User: How does an antibody grip a surface where aromatic rings and exposed backbone lie among charges of both signs? My target is a KTSC domain-containing protein from Agrobacterium.

Target sequence: MKQATWHIGNFAITSYGNGLSYAVVNETDGREFFLQGDDASTWRGQYDAADESSDETALPAFLHQSMSDYATA

Starting Fv: VH: QVQLVQSGAEVKKPGASVKVSCKASGYIFTSSFIHWVRQAPGQGLEWMGYIDPYTGEAKYNEKFKGKATMTSDTSASTAYMELSSLRSDDTAVYYCARARIPGYFALYYWGQGTTVTVSS VL: DIVMTQSPSTLSASVGDRVTITCKASQSIDDYLAWYQQKPGKAPKLLISDADTLESGVPSRFSGSGSGTEFTLTISSLQPDDFATYFCQQDYGSGYTFGQGTKLEIK

A model of the two together, with the target as the first chain:
């Protein structure tokens, strides 16, 4: 399955199967989440919207919110 | 709005070098790879490689190893590609581009292209 | 490297025609294929990713299909704005190889 990892700030993001699933790790505190299926598809759309925003803080803010929403305690 | 704005056209003699710039705006520069694609006159597209601005590491198409050097300057939000030992068959339009997400190498955002002409 | 072969190299058609362009891969690339449109003097424009996913802002008359080794781009009713050169690209393996292009000309 195709895989790529990139970084936004302290977040490491890995895509599997060109976006079938995502693993996201905050490398500062070790918090992480994994999304697949419909959740990955929905999240991908929100990611793209934040990335295309004229507000350059939108994508980092989206990732912080995503960690809050999805990370396991 | 994501924008990639490239440096202007260059005319060079064989044996010289050229450094093309690609200034990024509208996104976090280190969040995505910058790819380089060339197109010789009347020809198709060739992927040359990419720079990962986060790590500073580049990956090259084997065809262009030793010819192209890809770098970036995070403080200037600018990627560079240097071509060395220019020959007439290096005459081409050179594009920078990025995908929406680096896990997809389908190139959604493109610079306007930089024409490099190598003639004696 | 994975070789991408497009056919035809040149296609003449009229406004309103249904047009199909084919791209063949030298090995299976699953659905990791993109289609681009390029007009003279302009950068390529991404139309389709993952073989059949239409990019935002691309007219619905464009569609893609295929998997494995054979892929098609279809324009259901050709418009004047569609006369251009079309490229496929694999993003499955190293090299991220483009097809040689198909020039779509007005008849």
């Amino acid at each position: 399955m195709k895989q790529a990892t990139w970084h936004i700030g302290n977040f490491a993001i890995t895509s599997y199967g060109n976006g079938l699933s995502y693993a996201v790790v905050n490398e500062t505190d070790g918090r992480e989440f994994f999304l697949q299926g419909d959740d990955a598809s929905t999240w991908r759309g929100q990611y793209d919207a934040a990335d295309e925003s004229s507000d350059e803080t939108a994508l980092p803010a989206f990732l912080h919110q995503s960690m809050s929403d999805y990370a396991t305690a | 709005q994501v924008q990639l704005v490239q440096s202007g056209a260059e005319v060079k003699k064989p044996g010289a070098s050229v450094k093309v710039s690609c200034k990024a705006s509208g996104y976090i520069f280190t969040s995505s790879f910058i790819h380089w694609v060339r197109q010789a006159p009347g020809q198709g597209l060739e992927w040359m490689g990419y720079i990962d601005p986060y790590t500073g590491e580049a990956k090259y198409n084997e065809k262009f190893k030793g010819k192209a050097t890809m770098t970036s300057d995070t403080s200037a939000s600018t990627a560079y590609m240097e071509l060395s030992s220019l020959r007439s068959d290096d005459t081409a339009v050179y594009y920078c581009a990025r995908a929406r997400i680096p896990g997809y190498f389908a190139l959604y955002y493109w610079g306007q292209g930089t024409t490099v002409t190598v003639s004696s | 490297d994975i070789v991408m072969t497009q056919s035809p190299s040149t296609l003449s058609a009229s406004v309103g025609d249904r047009v199909t362009i084919t791209c063949k891969a030298s090995q299976s690339i699953d659905d990791y294929l993109a289609w681009y449109q390029q007009k003279p003097g302009k950068a390529p424009k991404l139309l389709i990713s993952d073989a059949d996913t239409l990019e935002s802002g691309v007219p619905s008359r464009f569609s893609g299909s295929g998997s494995g080794t054979e892929f098609t781009l279809t324009i259901s009713s050709l418009q004047p704005d569609d006369f251009a050169t079309y490229f496929c690209q694999q993003d499955y393996g190293s090299g991220y190889t483009f097809g040689q292009g198909t020039k779509l000309e007005i008849k």

Reply: It has to cover the nonpolar parts while finding partners for the polar groups it takes out of water. The structures and binding effects here, however plausible, are computed and not measured. H: and L: mark the binder's heavy and light chains, target residues have no prefix, and numbering is sequential along each chain.

User: How would H:Gly103Gln change engagement with the target?

Reply: Predicted engagement stays about the same, so the starting design remains the incumbent, the best so far. Neither version settles into a reliable pose, leaving the role of this CDR-H3 position unclear.

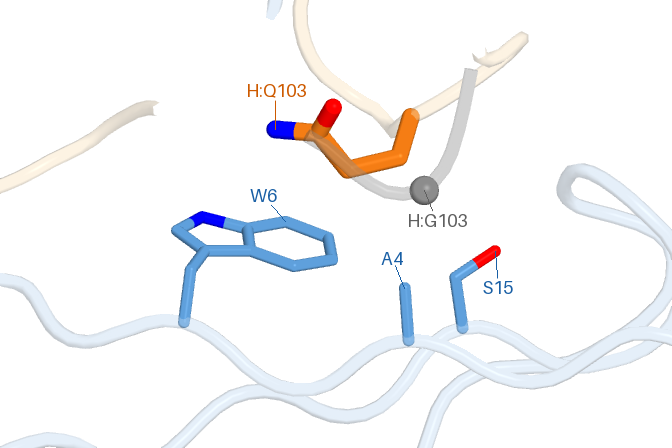
H:Gly103Gln is shown with Ala4, Trp6 and Ser15, with the old side chain gray, the new one orange and target residues blue. Dashes in these pictures mark polar contacts in a single prediction; the discussion ignores those that don't recur across predictions.

User: What's the binding verdict on H:Arg100Asn + L:Asp50Leu?

Reply: Unfavorable: weaker predicted binding. The mutant removes a positive charge from CDR-H3 and a negative one from CDR-L2, but there is no trustworthy pose to explain the loss.

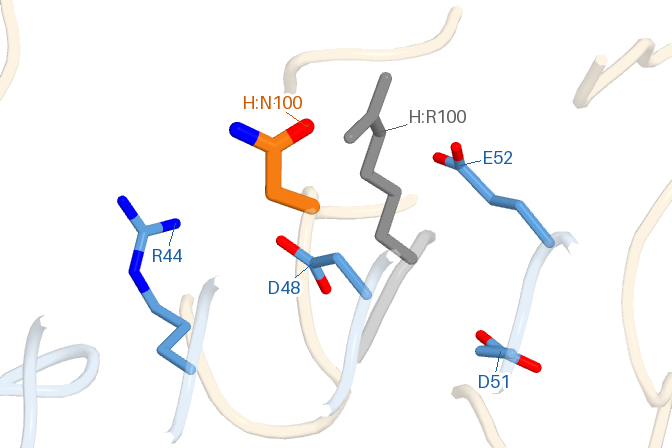
H:Arg100Asn is shown with target Arg44, Asp48, Asp51 and Glu52.

User: What happens to binding with H:Tyr54Leu + H:Tyr108Lys?

Reply: It is predicted to go down. CDR-H2 and CDR-H3 each lose an aromatic ring, though the binder's placement is still too uncertain to say what either ring touches.

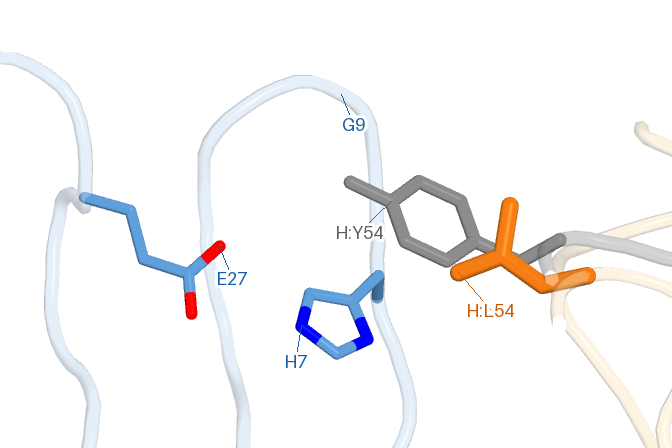
H:Tyr54Leu is shown with target His7, Gly9 and Glu27.

User: How would H:Ile28Thr + H:Asp52Glu change engagement?

Reply: The pair strengthens modelled engagement, and this mutant becomes the incumbent. A defined pose now appears. In CDR-H1, H:Thr28 rests against Leu59, and its backbone hydrogen-bonds to both the backbone and side chain of Asp51. In CDR-H2, H:Glu52 lies against Trp6 and hydrogen-bonds to the backbone and side chain of His7. Glutamate's extra methylene may supply the reach, but this mutant alone cannot divide the credit.

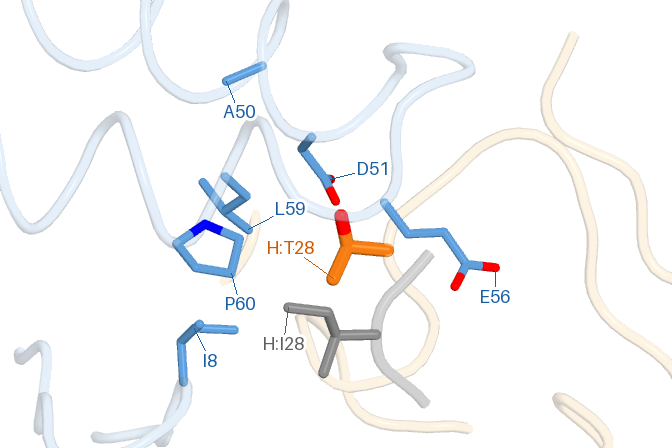
H:Ile28Thr is shown with target Ile8, Ala50, Asp51 and Leu59.

User: What's the verdict on L:Tyr32His?

Reply: Unfavorable: binding is expected to weaken. This CDR-L1 tyrosine covers Lys2, Gly17 and Asn18, and with histidine the pose becomes uncertain again. The smaller, more polar ring may cover that patch poorly.

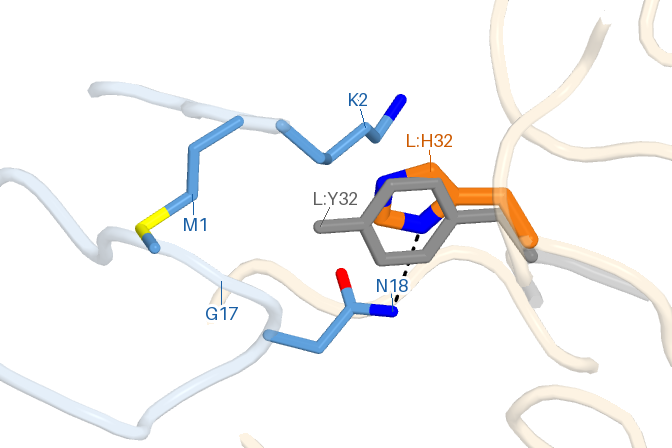
L:Tyr32His is shown with target Met1, Lys2, Gly17 and Asn18.

User: What happens to binding in the H:Tyr104Ser mutant?

Reply: It is predicted to rise sharply, so the serine joins the incumbent. The CDR-H3 tyrosine touches Asn18 and Gly19 and hydrogen-bonds to Arg44 and the Asn18 backbone, whereas serine simply rests against Asn18. Elsewhere, the H:Ser31 backbone gains hydrogen bonds to Trp6 and Tyr47, and H:Pro102 meets Tyr22. A small residue here seems to let the neighboring loops seat better.

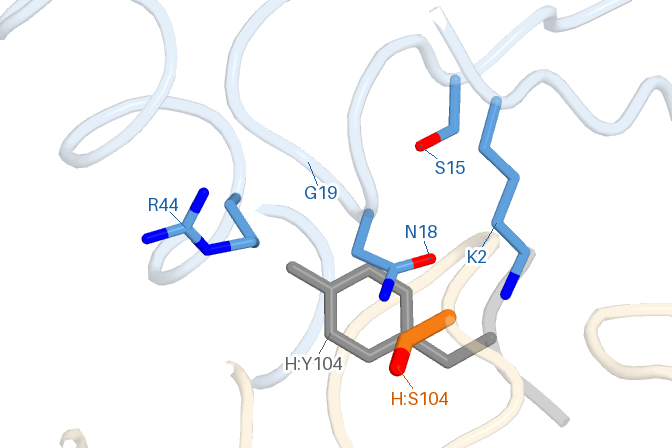
H:Tyr104Ser is shown with target Ser15, Asn18, Gly19 and Arg44.

User: How would H:Thr28Asn change engagement?

Reply: It leaves predicted engagement essentially unchanged, and threonine stays. Asparagine keeps the Leu59 contact and the bonds to Asp51. Those bonds use the binder's backbone, which probably explains the tolerance.

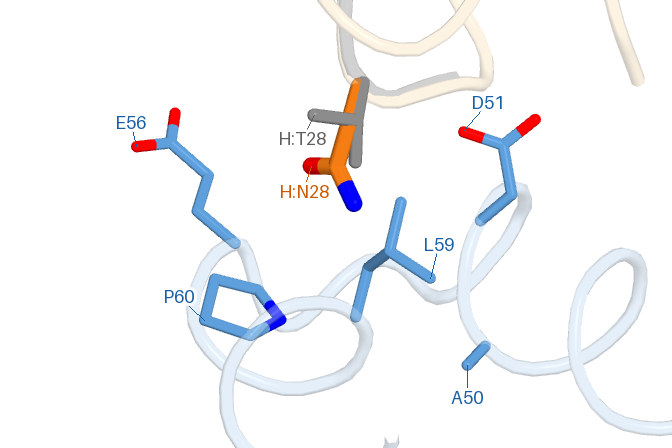
H:Thr28Asn is shown with target Ala50, Asp51 and Leu59.

User: What's the binding verdict on L:Tyr32Asn?

Reply: Strongly unfavorable: much weaker computed binding. Asparagine only grazes Lys2 and Asn18 and loses Gly17, and a new contact between H:Phe105 and Ala4 does not compensate. As with histidine, the replacement appears too small for the patch.

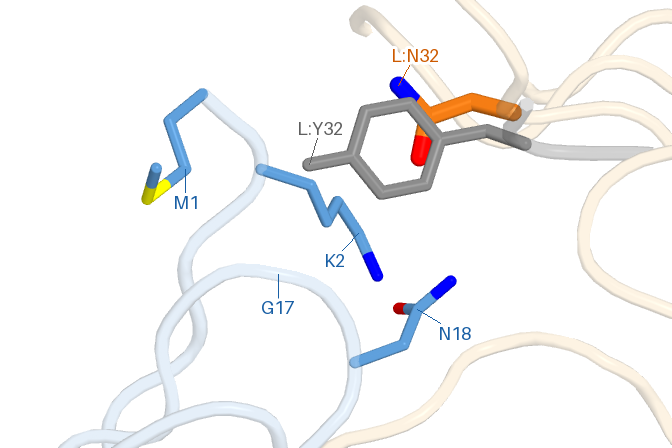
L:Tyr32Asn is shown with target Met1, Lys2, Gly17 and Asn18.

User: What happens to binding with H:Ser32Thr?

Reply: Predicted binding goes up greatly, and the incumbent takes on this mutation. Neither residue makes a lasting target contact. Elsewhere, H:Ser31 gains packing against Asp51, H:Glu52 against His7 and H:Phe105 against Ala4, while H:Tyr54 loses its hydrogen bond to the Gly9 backbone. The branched threonine may steady CDR-H1, but the contacts do not establish the cause.

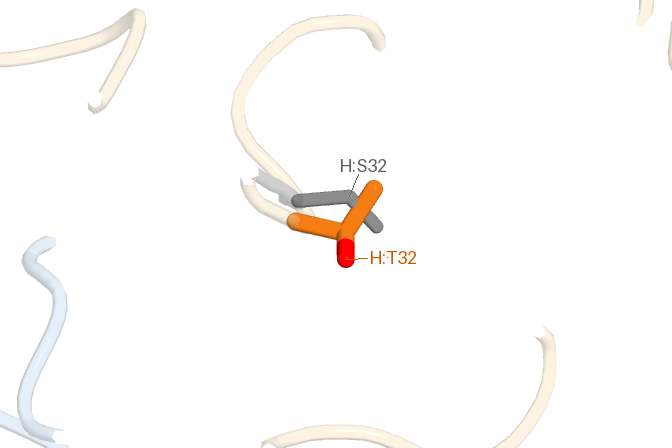
H:Ser32Thr is shown with no target residue close enough to draw.

User: How would H:Pro102Ala + H:Ser104Tyr change engagement?

Reply: The pair greatly weakens modelled engagement. Proline nestles among Trp6, Tyr22, Arg44, Tyr47 and Asp48, with its backbone bonded to Tyr22, while alanine touches only Arg44. The restored tyrosine lies against Ala4 and Ser15 instead of Asn18, and H:Thr28 loses its bond to the Asp51 backbone. Both an underfilled pocket and renewed bulk could contribute.

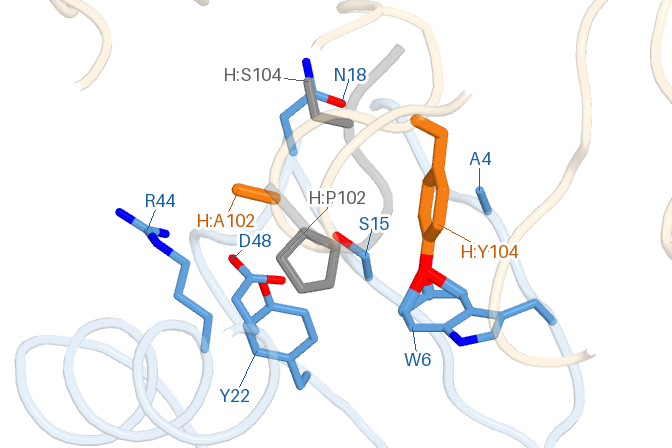
H:Pro102Ala + H:Ser104Tyr is shown with target Ala4, Trp6, Ser15, Asn18, Tyr22 and Arg44.

User: What's the verdict on H:Ser104Asp?

Reply: Unfavorable: far weaker predicted binding. Aspartate keeps the Asn18 contact and adds a salt bridge to Arg44. However, H:Thr28 loses Leu59 and a bond to Asp51, and H:Ser31 loses its bond to Trp6. The new charge pair seems to come at the expense of CDR-H1's fit.

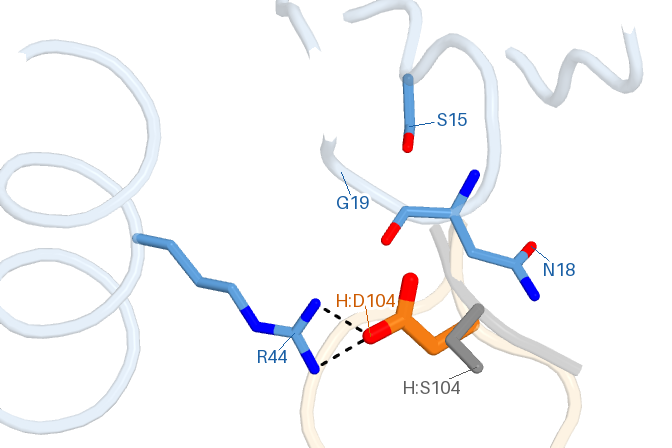
H:Ser104Asp is shown with target Ser15, Asn18, Gly19 and Arg44.

User: What happens to binding with H:Ser104Arg + L:Tyr32Phe?

Reply: It is expected to fall steeply. Arginine hydrogen-bonds to the Asn18 backbone but brings its positive charge close to Arg44. Phenylalanine, lacking the hydroxyl, keeps Gly17 and Asn18 but loses both the packing against Lys2 and the bond to its backbone. The pose shifts, and CDR-H1 loses contacts with Asp51. This mutant cannot separate the two effects.

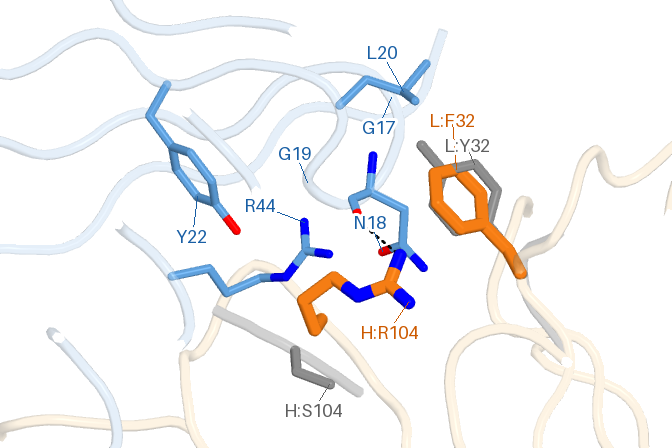
H:Ser104Arg + L:Tyr32Phe is shown with target Gly17, Asn18 and Arg44, with the old binder laid onto the new pose.

User: How would H:Ser31Ile change engagement?

Reply: It weakens predicted engagement severely. Isoleucine adds contacts with Ile8 and Leu59, but gives up serine's hydrogen bond to Asp51 and the backbone bond to Tyr47. H:Thr28 also loses Leu59. The added bulk probably crowds a spot better served by a hydroxyl.

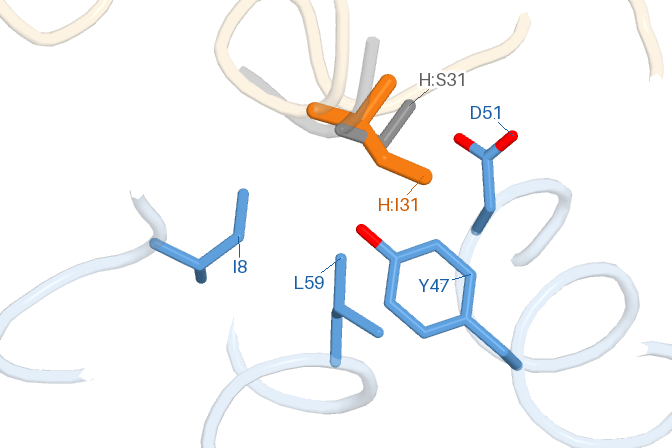
H:Ser31Ile is shown with target Ile8, Tyr47, Asp51 and Leu59.

User: What's the binding verdict on H:Glu52Asp?

Reply: Strongly unfavorable: much weaker modelled binding. Glutamate lies against Trp6 and His7 and hydrogen-bonds to the latter, while aspartate holds no stable contact. H:Ser31 and H:Phe33 lose packing too. Since the charge is the same, this isolated reversal suggests that length is what matters.

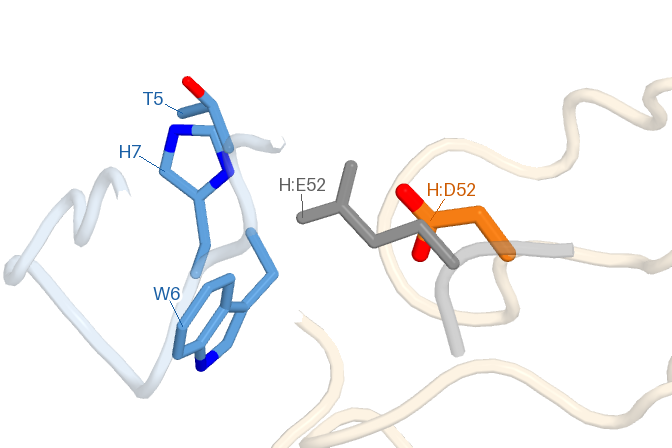
H:Glu52Asp is shown with target Thr5, Trp6 and His7.

User: What happens to binding in the H:Ser31Gly mutant?

Reply: It is predicted to drop sharply. The backbone bonds to Trp6 and Tyr47 survive, but the hydroxyl's bond to Asp51 disappears, along with packing against Tyr47 and Asp51. Taken with isoleucine, this points to a need for a small side chain that donates a hydrogen bond.

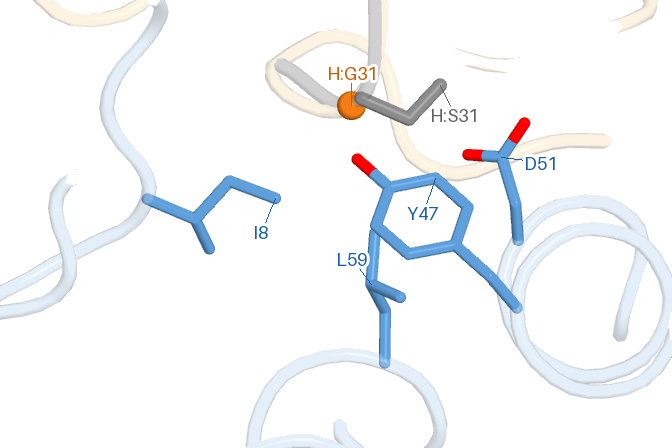
H:Ser31Gly is shown with target Ile8, Tyr47, Asp51 and Leu59.

User: How would H:Ser104Arg alone change engagement?

Reply: It greatly weakens computed engagement, even with L:Tyr32 intact. Arginine again bonds to the Asn18 backbone and approaches the like-charged Arg44, while H:Tyr27 and H:Thr28 lose contacts with Asp51. Repulsion may contribute, but tyrosine and aspartate also fare poorly, so the position seems to suit something small and neutral.

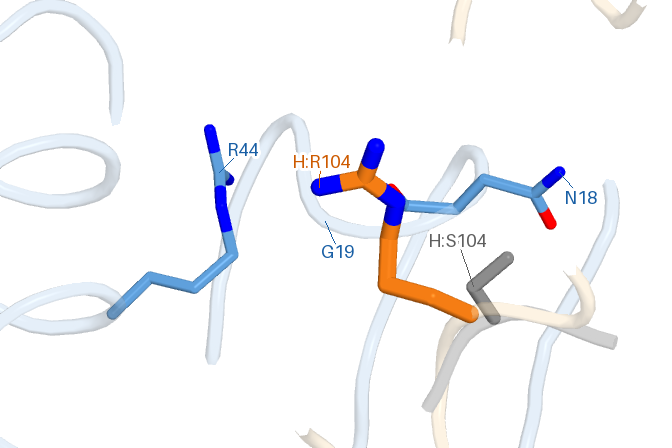
H:Ser104Arg is shown with target Asn18, Gly19 and Arg44.

User: What's the verdict on H:Phe33Tyr?

Reply: Unfavorable: weaker predicted binding. This CDR-H1 ring stays against Trp6 and gains a hydrogen bond to the Thr5 backbone, but both it and H:Phe105 lose Ala4. Accommodating the hydroxyl may cost more in nonpolar packing than the bond returns.

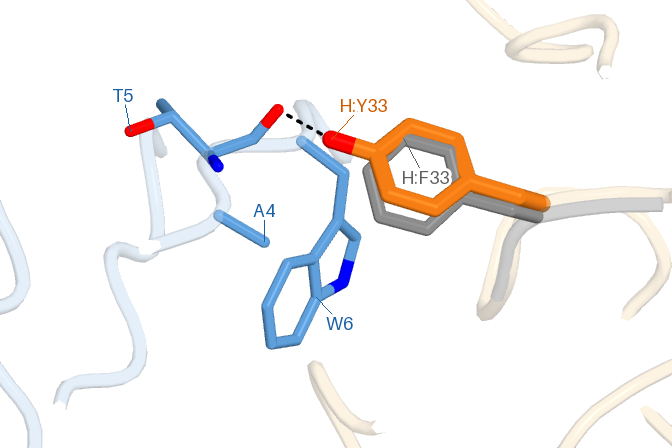
H:Phe33Tyr is shown with target Ala4, Thr5 and Trp6.

User: What happens to binding with H:Tyr27Leu + H:Thr55Val?

Reply: It is expected to go down. In CDR-H1, tyrosine lies across target Asp51 and Glu52, which leucine only brushes. In CDR-H2, valine keeps threonine's contact with His7. H:Pro102 also loses Tyr22. The missing ring is a plausible cause, though neither mutation is tested alone.

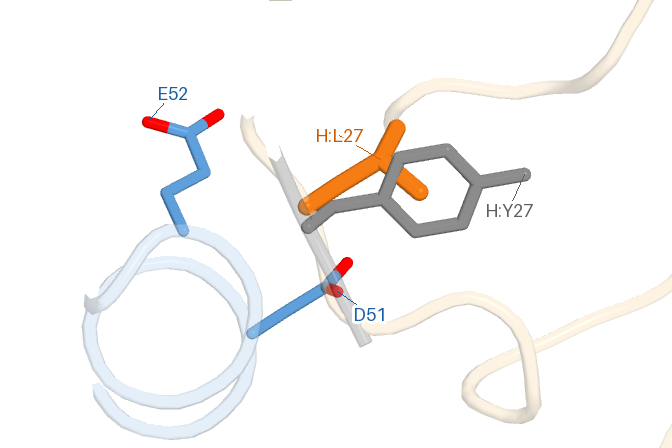
H:Tyr27Leu is shown with target Asp51 and Glu52.

User: Which design comes out best overall?

Reply: The incumbent carrying H:Ile28Thr + H:Ser32Thr + H:Asp52Glu + H:Tyr104Ser. It has a confidently modelled interface and is predicted to bind far better than the start.

Its sequence: VH: QVQLVQSGAEVKKPGASVKVSCKASGYTFTSTFIHWVRQAPGQGLEWMGYIEPYTGEAKYNEKFKGKATMTSDTSASTAYMELSSLRSDDTAVYYCARARIPGSFALYYWGQGTTVTVSS VL: DIVMTQSPSTLSASVGDRVTITCKASQSIDDYLAWYQQKPGKAPKLLISDADTLESGVPSRFSGSGSGTEFTLTISSLQPDDFATYFCQQDYGSGYTFGQGTKLEIK

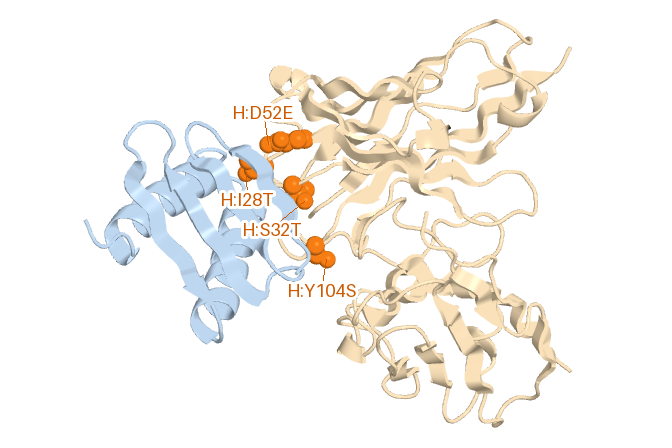
The whole final complex is shown with the target pale blue, the binder pale orange and the side chains that differ from the start as orange spheres.

User: What does this target want from a binder?

Reply: The predictions favor a close fit around Trp6, Tyr47 and Asp51. In CDR-H1, that means threonine or asparagine at H:28 with its backbone bonded to Asp51, the small hydroxyl of H:Ser31, and H:Thr32 in an apparently indirect role. H:Phe33 covers Ala4 and Trp6, H:Pro102 fills the aromatic-lined pocket, and H:Arg98 forms a salt bridge with Asp51.

Around that core, they favor glutamate's reach at H:52 toward His7, a small neutral residue at H:104 beside Asn18, and tyrosine at L:32 across Lys2, Gly17 and Asn18. They argue against shortening H:Glu52, shrinking L:Tyr32, removing the H:Ser31 hydroxyl, adding one to H:Phe33, or putting bulk or charge at H:104. In these models, an extra hydrogen bond or salt bridge tends not to pay when the surrounding loops lose their fit.